# Changing a helical minibinder against DDX19A

The target is the ATP-binding domain of human DDX19A, an ATP-dependent RNA helicase.

Target sequence: MMLAEPPQNLIAQSQSGTGKTAAFVLAMLSRVEPSDRYPQCLCLSPTYELALQTGKVIEQMGKFYPELKLAYAVRGNKLERGQKISEQIVIGTPGTVLDWCSKLKFIDPKKIKVFVLDEADVMIATQGHQDQSIRIQRMLPRNCQMLLFSATFEDSVWKFAQKVVPDPNVI

Starting binder sequence: SEAAKKAAKRILRAAERALEKIARKLARKVRREKSPKDRKEKRKLYQQAIDHFKDIFAQYDRENQ

Modelled complex:
Amino acid sequence: MMLAEPPQNLIAQSQSGTGKTAAFVLAMLSRVEPSDRYPQCLCLSPTYELALQTGKVIEQMGKFYPELKLAYAVRGNKLERGQKISEQIVIGTPGTVLDWCSKLKFIDPKKIKVFVLDEADVMIATQGHQDQSIRIQRMLPRNCQMLLFSATFEDSVWKFAQKVVPDPNVI
Amino acid sequence: SEAAKKAAKRILRAAERALEKIARKLARKVRREKSPKDRKEKRKLYQQAIDHFKDIFAQYDRENQ
């Protein structure tokens, strides 16, 4: 596959379903280097339960990479302060992921290659998630590929998406 | 709707491009494996993964026709 440089950012309207999730999981798997033991992909989900569901898809599709590990940045997952994680893909909710990047320093956000924001319409319905997601995005390097998915795009969702994804290919 | 079908086709094309990139990376890893036994095992594992991904997106394509 020959893509234009740099990789294209994406805003996509798509219903919930296995096909959409599989597509962005494949995008993450195509760019991850499993031998590099640090976070390289971040995936935001609006709830604990959706993060677990998406995480299962990542684990199943990534089985052919035995060194690939997934970390769940959700409430209740305790790590020691100052510990850098070695898992290459992080999935979680905005508040926990933000803490892991900024306050706790478990993640170096400048090493992230792919950023996925799933369920953007559900995301903005939860107090604080919009601001937290934007704060995470602002920590990421300019060459990070940014993918956003939402079932609906009312004005508030669209404005949020435009703040998260610069220069998007919109579908 | 036509907009939904168009979006699904673009997602599918993006997935196909990602799959081609993965396939090229896996082919390189097979070529670099010096053990003939391990090379054969890696080739089989990676081909099974590629075939599984193709089946997922063939199903997605049918569902969005």
């Amino acid at each position: 596959m020959m893509l234009a440089e740099p990789p294209q950012n994406l805003i996509a309207q798509s219903q919930s379903g296995t096909g959409k999730t599989a597509a962005f999981v494949l995008a993450m798997l195509s760019r991850v280097e499993p031998s590099d033991r640090y976070p390289q992909c971040l995936c935001l989900s609006p709830t604990y339960e959706l993060a677990l569901q998406t995480g299962k898809v990542i684990e199943q599709m990534g089985k052919f990479y035995p060194e690939l590990k997934l970390a769940y940045a959700v409430r209740g997952n305790k790590l020691e302060r100052g510990q850098k994680i070695s898992e290459q893909i992080v999935i979680g909710t905005p508040g926990t992921v933000l803490d892991w990047c900024s306050k706790l320093k478990f993640i170096d956000p400048k090493k992230i290659k792919v950023f996925v924001l799933d369920e953007a319409d559900v995301m903005i319905a939860t107090q604080g998630h919009q601001d937290q997601s934007i704060r995470i995005q602002r920590m990421l390097p300019r060459n990070c590929q940014m993918l956003l998915f939402s079932a609906t795009f009312e004005d508030s969702v669209w404005k949020f998406a435009q703040k998260v994804v610069p220069d998007p290919n919109v579908i | 709707s036509e907009a939904a079908k168009k979006a699904a086709k673009r997602i599918l094309r993006a997935a196909e491009r990602a799959l081609e990139k993965i396939a090229r990376k896996l082919a390189r890893k097979v070529r670099r494996e010096k053990s003939p036994k391990d090379r054969k095992e890696k080739r089989k594992l990676y081909q099974q993964a590629i075939d599984h991904f193709k089946d997922i997106f063939a199903q997605y394509d049918r569902e969005n026709q």

The site on the target spans a helix from T18 to R31, helical M61, loop residues including V32, E33, F64 and Y65, and strand residues including L10, L147 and I171. The 65-residue binder faces it with two helices.

All the structures and binding outcomes here come from a model, and none has been measured. Each round changes the running best, which at first is the starting design.

Round 1. Problem: What does A49→G do in the binder's second helix? Solution: Predicted binding is about the same, and the start remains the running best. Alanine's methyl group rests on target F64, which glycine only grazes. Other contacts with F64 fade while binder R10 gains hydrogen bonds to target N169 and V170, perhaps compensating.

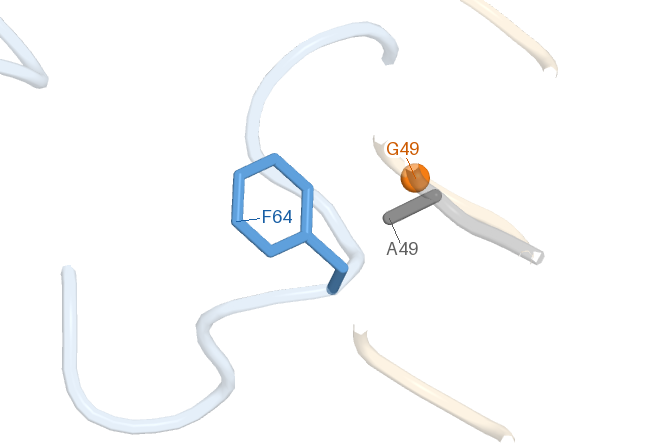
A49→G beside target F64, with the old side chain in gray, the new in orange and target residues in blue. Only one of the repeated predictions is pictured each time, with dashes for its possible hydrogen bonds; the text counts only contacts that most of the models share.

Round 2. Problem: How do A18→L and H52→L, one in each helix, fare together? Solution: The pair makes no real difference to predicted binding and is dropped. Binder A18 touches only target L26, whereas leucine also reaches L3, A27 and S30. Position 52 goes from having no steady partner to brushing target Q60. The added contacts do not explain the tie.

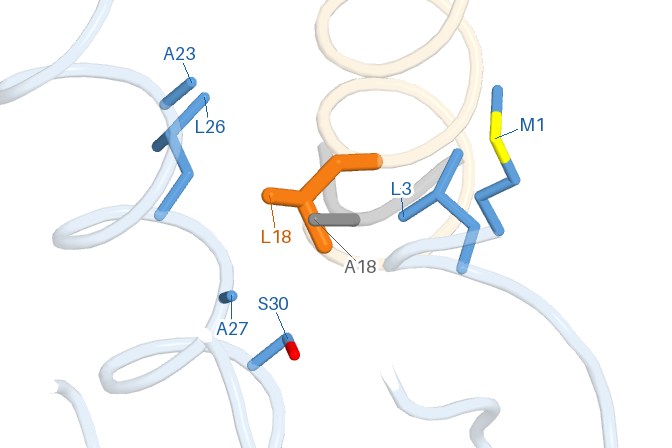
A18→L with target L3, L26, A27 and S30.

Round 3. Problem: What follows from I22→S in the first helix? Solution: This is a much poorer predicted binder, so isoleucine stays. It lies against target L26, L29, S30 and F64, and with serine the binder cannot be placed reliably. A small polar side chain probably leaves this largely greasy patch uncovered.

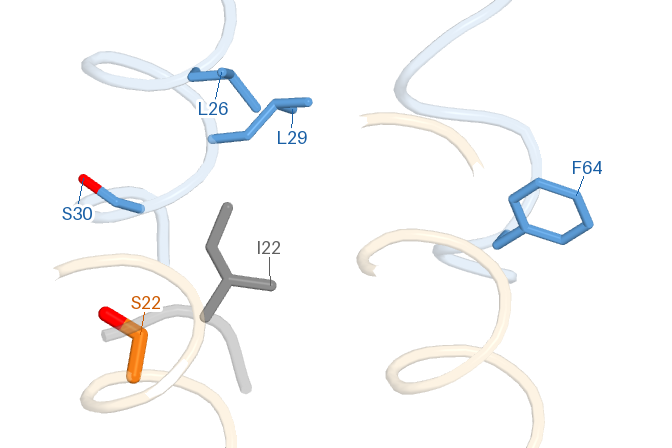
I22→S with target L26, L29, S30 and F64.

Round 4. Problem: What about A18→L alone? Solution: It gives a better predicted binder and becomes the running best. Leucine extends from target L26 to L3 and A27, plausibly filling hydrophobic space that alanine cannot reach. Elsewhere, binder I56 picks up target T18, while some contact with F64 is lost. The comparison suggests that H52→L cancels the benefit in round 2.

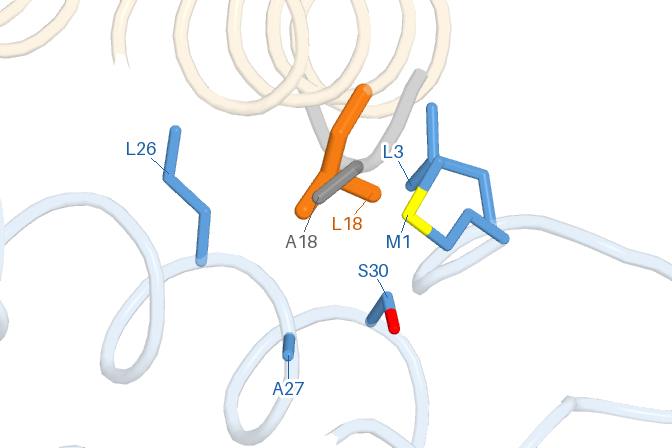
A18→L among target M1, L3, L26, A27 and S30.

Round 5. Problem: What happens with R10→M and K25→F in the first helix? Solution: The result is a far poorer predicted binder, and neither change is kept. Beforehand, binder R10 leans on target M1 and I171, and binder K25 skims target Y65. With both charges replaced by hydrophobic groups, no dependable complex emerges, and the two effects cannot be separated.

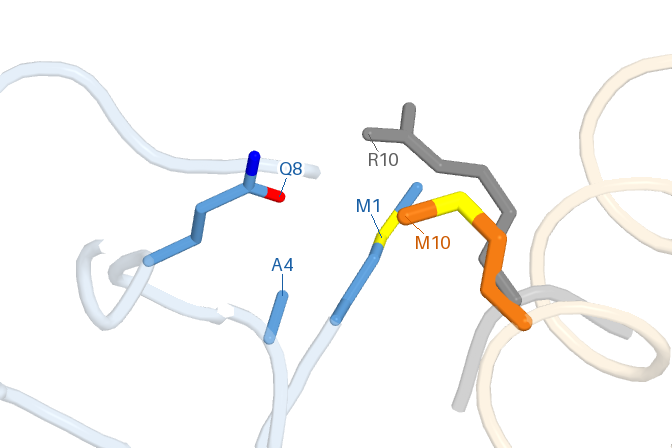
R10→M near target M1, A4 and Q8, with the old binder laid onto the new pose.

Round 6. Problem: How does the design respond to L19→I and F53→I? Solution: It becomes a much poorer predicted binder, so both are discarded. Position 19, in the first helix, nearly lets go of target L26. Position 53, in the second, keeps target L26 and M61 but loses A22. Isoleucine branches close to the backbone and may fit these spots less well, although either change could be responsible.

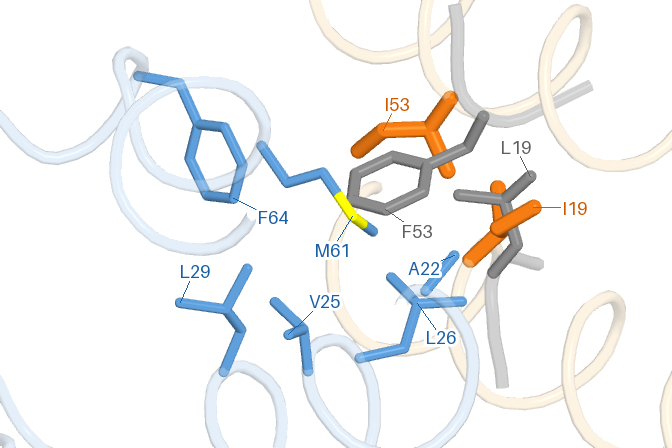
F53→I and L19→I with target A22, L26 and M61.

Round 7. Problem: What is the effect of K29→L, late in the first helix? Solution: Predicted binding holds roughly level, and the running best stands. Lysine lies along target Y65, while leucine hardly reaches it. That contact therefore seems to contribute little.

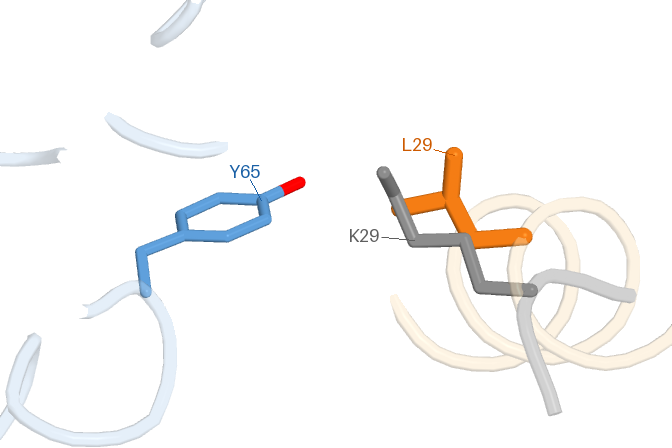
K29→L beside target Y65.

Round 8. Problem: What do L45→W and I56→H do in the second helix? Solution: They make a far poorer predicted binder and are set aside. Binder L45 sits on target F64 and binder I56 on target T18, but the variant has no trustworthy placement. Tryptophan's bulk or histidine's polarity could be the cause.

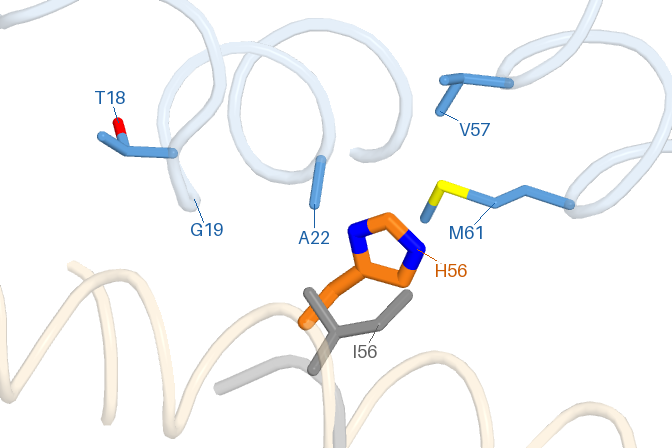
I56→H with target T18, G19, A22 and M61.

Round 9. Problem: Where do L19→V and K21→Y, both in the first helix, lead? Solution: They lead to a much poorer predicted binder, which is not kept. Binder L19 touches target L26, and binder K21 forms a salt bridge with target E5. Valine is shorter and tyrosine lacks the positive charge, so either might matter, but the new arrangement is too uncertain to tell.

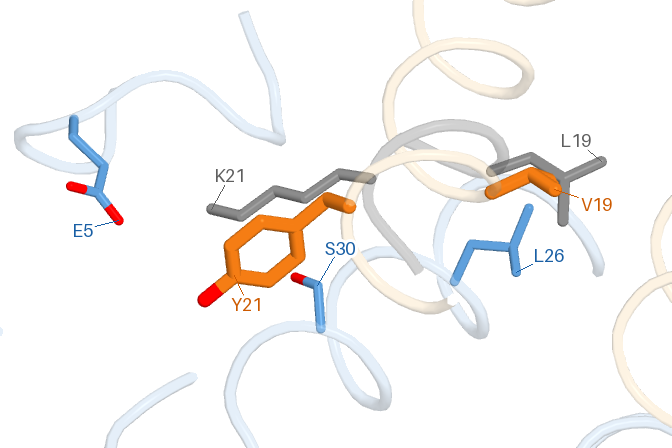
K21→Y and L19→V with target E5, L26 and S30.

Round 10. Problem: What comes of pairing I11→L with Y46→M? Solution: The variant is a far poorer predicted binder, leaving the running best in place. Binder I11, in the first helix, meets target I171, and binder Y46, in the second, meets target F64. Losing contact between aromatic rings may hurt, but there is no reliable structure to check and neither change is isolated.

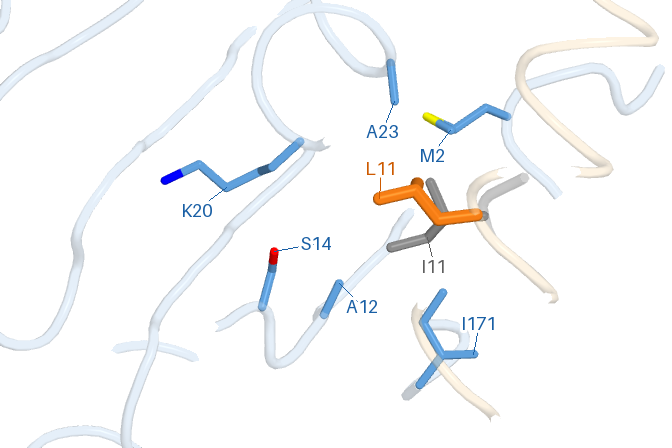
I11→L with target S14, K20, A23 and I171.

Round 11. Problem: How do R17→L and I22→N play out in the first helix? Solution: Together they give a much poorer predicted binder and are dropped. Binder R17 rests on target L3, and binder I22 on target L26 and L29. The variant finds no convincing position. As in round 3, a polar residue at 22 is a plausible cause, though R17→L may contribute.

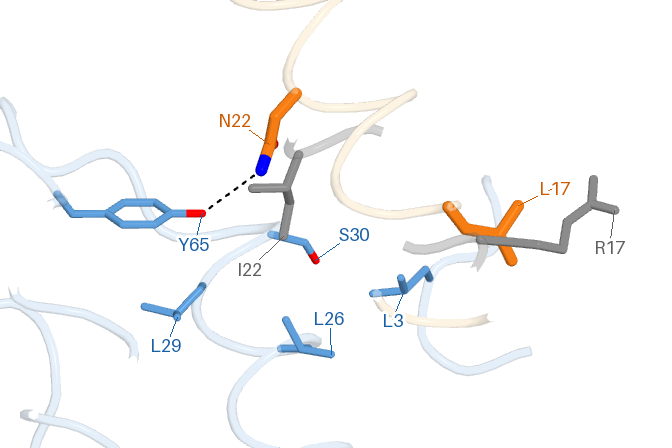
I22→N and R17→L with target L3, L26 and L29.

Round 12. Problem: What does K21→P do? Solution: It yields a far poorer predicted binder, so lysine stays. Proline cannot make the salt bridge to target E5, and it lacks the backbone hydrogen that a helix relies on. A distorted first helix could explain why no clear binding mode remains.

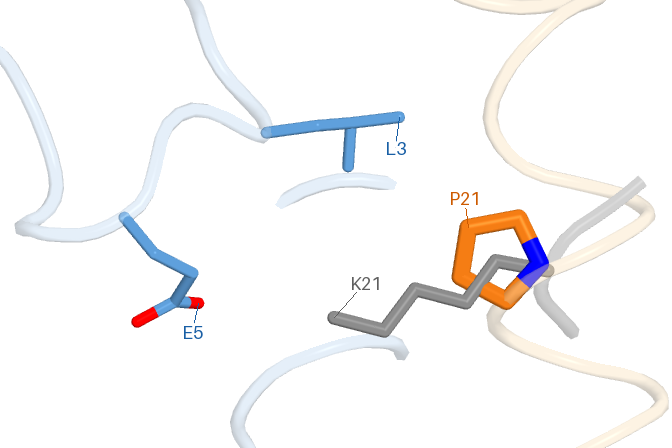
K21→P with target L3 and E5.

Round 13. Problem: How does K29→R compare? Solution: It is neither a better nor a poorer predicted binder to any clear degree, and is not carried forward. Arginine keeps the contact with target Y65 and adds a salt bridge to E67. Binder K21 meanwhile loses its bridge to target E5, so the gains and losses may balance.

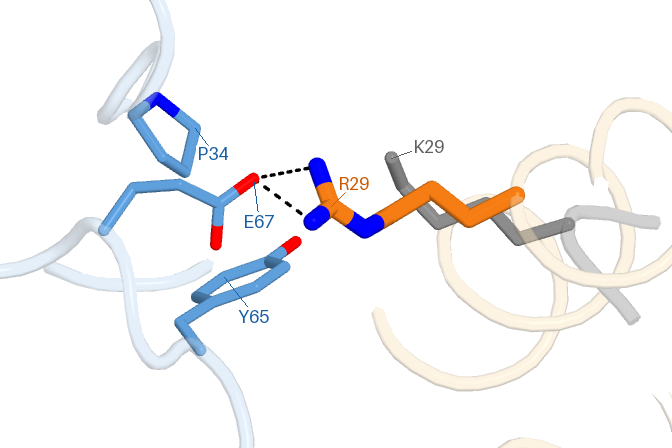
K29→R with target P34, Y65 and E67.

Round 14. Problem: What happens with K25→M? Solution: A much poorer predicted binder results, and lysine is retained. Binder K25 only brushes target Y65 in the running best, so its contacts do not explain why the variant cannot be placed with confidence. In the starting design it hydrogen-bonds to the target backbone at S30 and V32, hinting that its amino group matters.

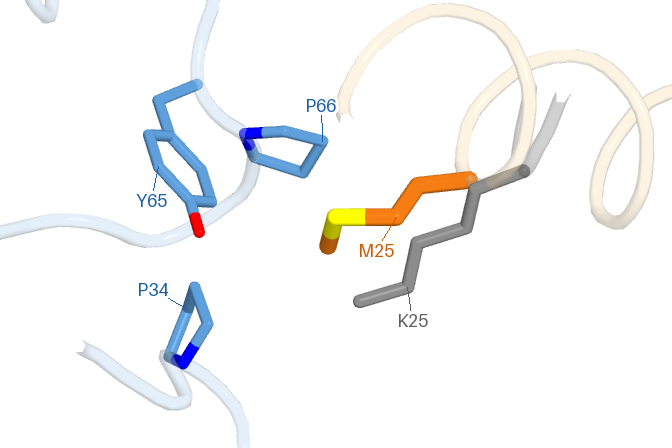
K25→M near target P34, Y65 and P66, with the old binder laid onto the new pose.

Round 15. Problem: What do I11→L and L45→A do together? Solution: They produce a better predicted binder, the new running best. Binder L11 keeps target I171 and adds A23 and F149, while A45 largely withdraws from target F64. The wider hydrophobic contact at 11 may help, but neither change can be credited alone. Since round 10 also includes I11→L, the accompanying change evidently matters.

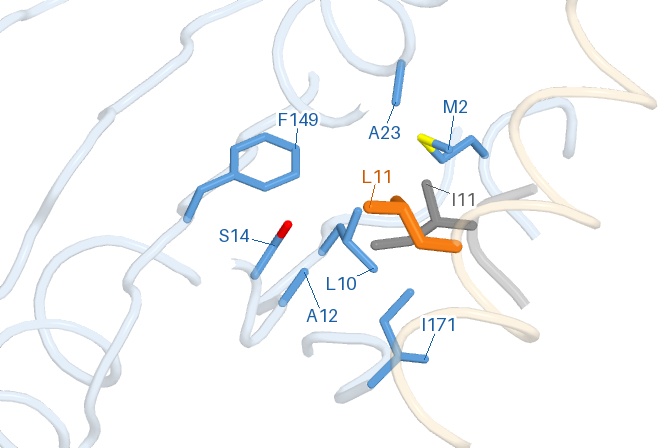
I11→L with target A23, F149 and I171.

Round 16. Problem: How do A15→I and K25→I fare in the first helix? Solution: This design is a far poorer predicted binder and is discarded. In the running best, binder A15 sits against target A23, and binder K25 hydrogen-bonds to the backbone of target V32. The variant's placement is unresolved, so crowding at 15 and loss of that bond both remain possible causes.

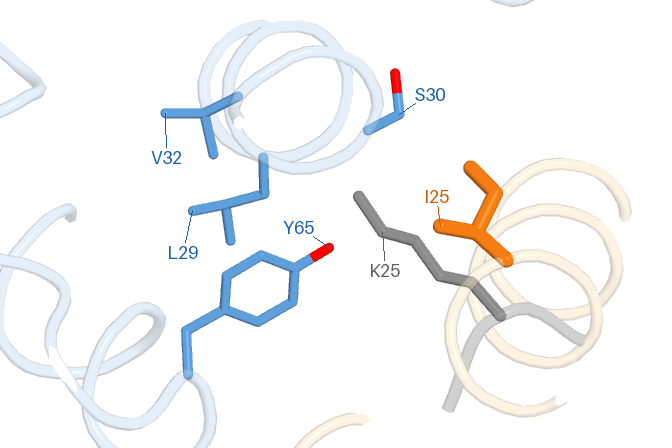
K25→I with target L29, S30, V32 and Y65.

Round 17. Problem: What follows from A14→F and I22→L in the first helix? Solution: The pair makes a better predicted binder and is kept. Binder A14 scarcely meets target M2, whereas phenylalanine reaches the strand residues L10 and L147. Position 22 stays hydrophobic, trading target L29 for L26 and keeping S30. Binder K29 also gains a salt bridge to target E33. The ring's reach is an appealing explanation, but its share is unknown.

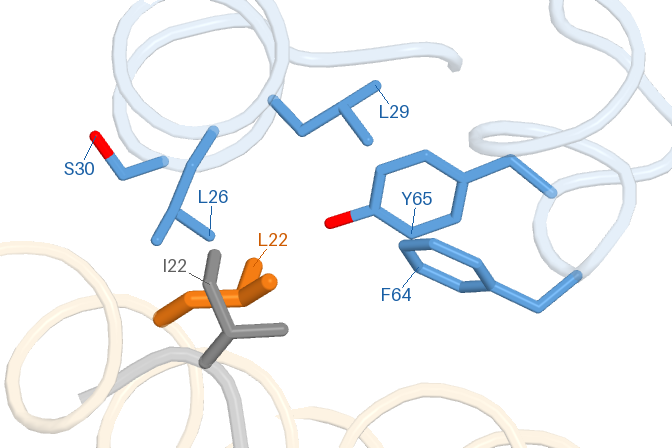
I22→L with target L26, L29, S30 and F64.

The overall best design carries I11→L, A14→F, A18→L, I22→L and L45→A. It is a far better predicted binder than the start, with a confidently modelled interface.

Final sequence: SEAAKKAAKRLLRFAERLLEKLARKLARKVRREKSPKDRKEKRKAYQQAIDHFKDIFAQYDRENQ

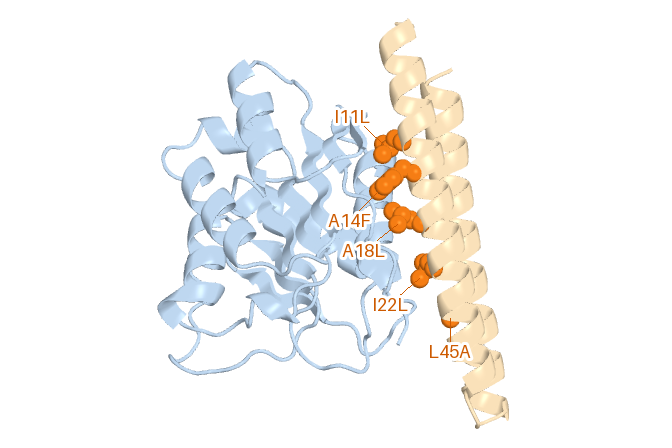
The final complex, with the target in pale blue, the binder in pale orange and side chains that differ from the start as orange spheres.

The predictions favor a broad hydrophobic face against the target helix around A23, L26 and A27. Binder L11, L18, L19 and L22 supply it from the first helix, with F53, I56 and F57 alongside from the second. Leucine at 18 is the only improvement shown on its own. On the flanks, binder F14 covers target L10 and L147, while binder L26 and Y46 meet the rings of target F64 and Y65.

Among polar positions, the predictions favor lysine at binder 25, which ends up hydrogen-bonded to the backbone of target L29, S30 and V32. Binder position 29 is more forgiving, accepting leucine or arginine. They argue against polar residues at binder 22, hydrophobic replacements at 25 and proline at 21. Less certainly, because these come only from paired changes, they also disfavor valine or isoleucine at 19 and giving up the rings at 46 and 53.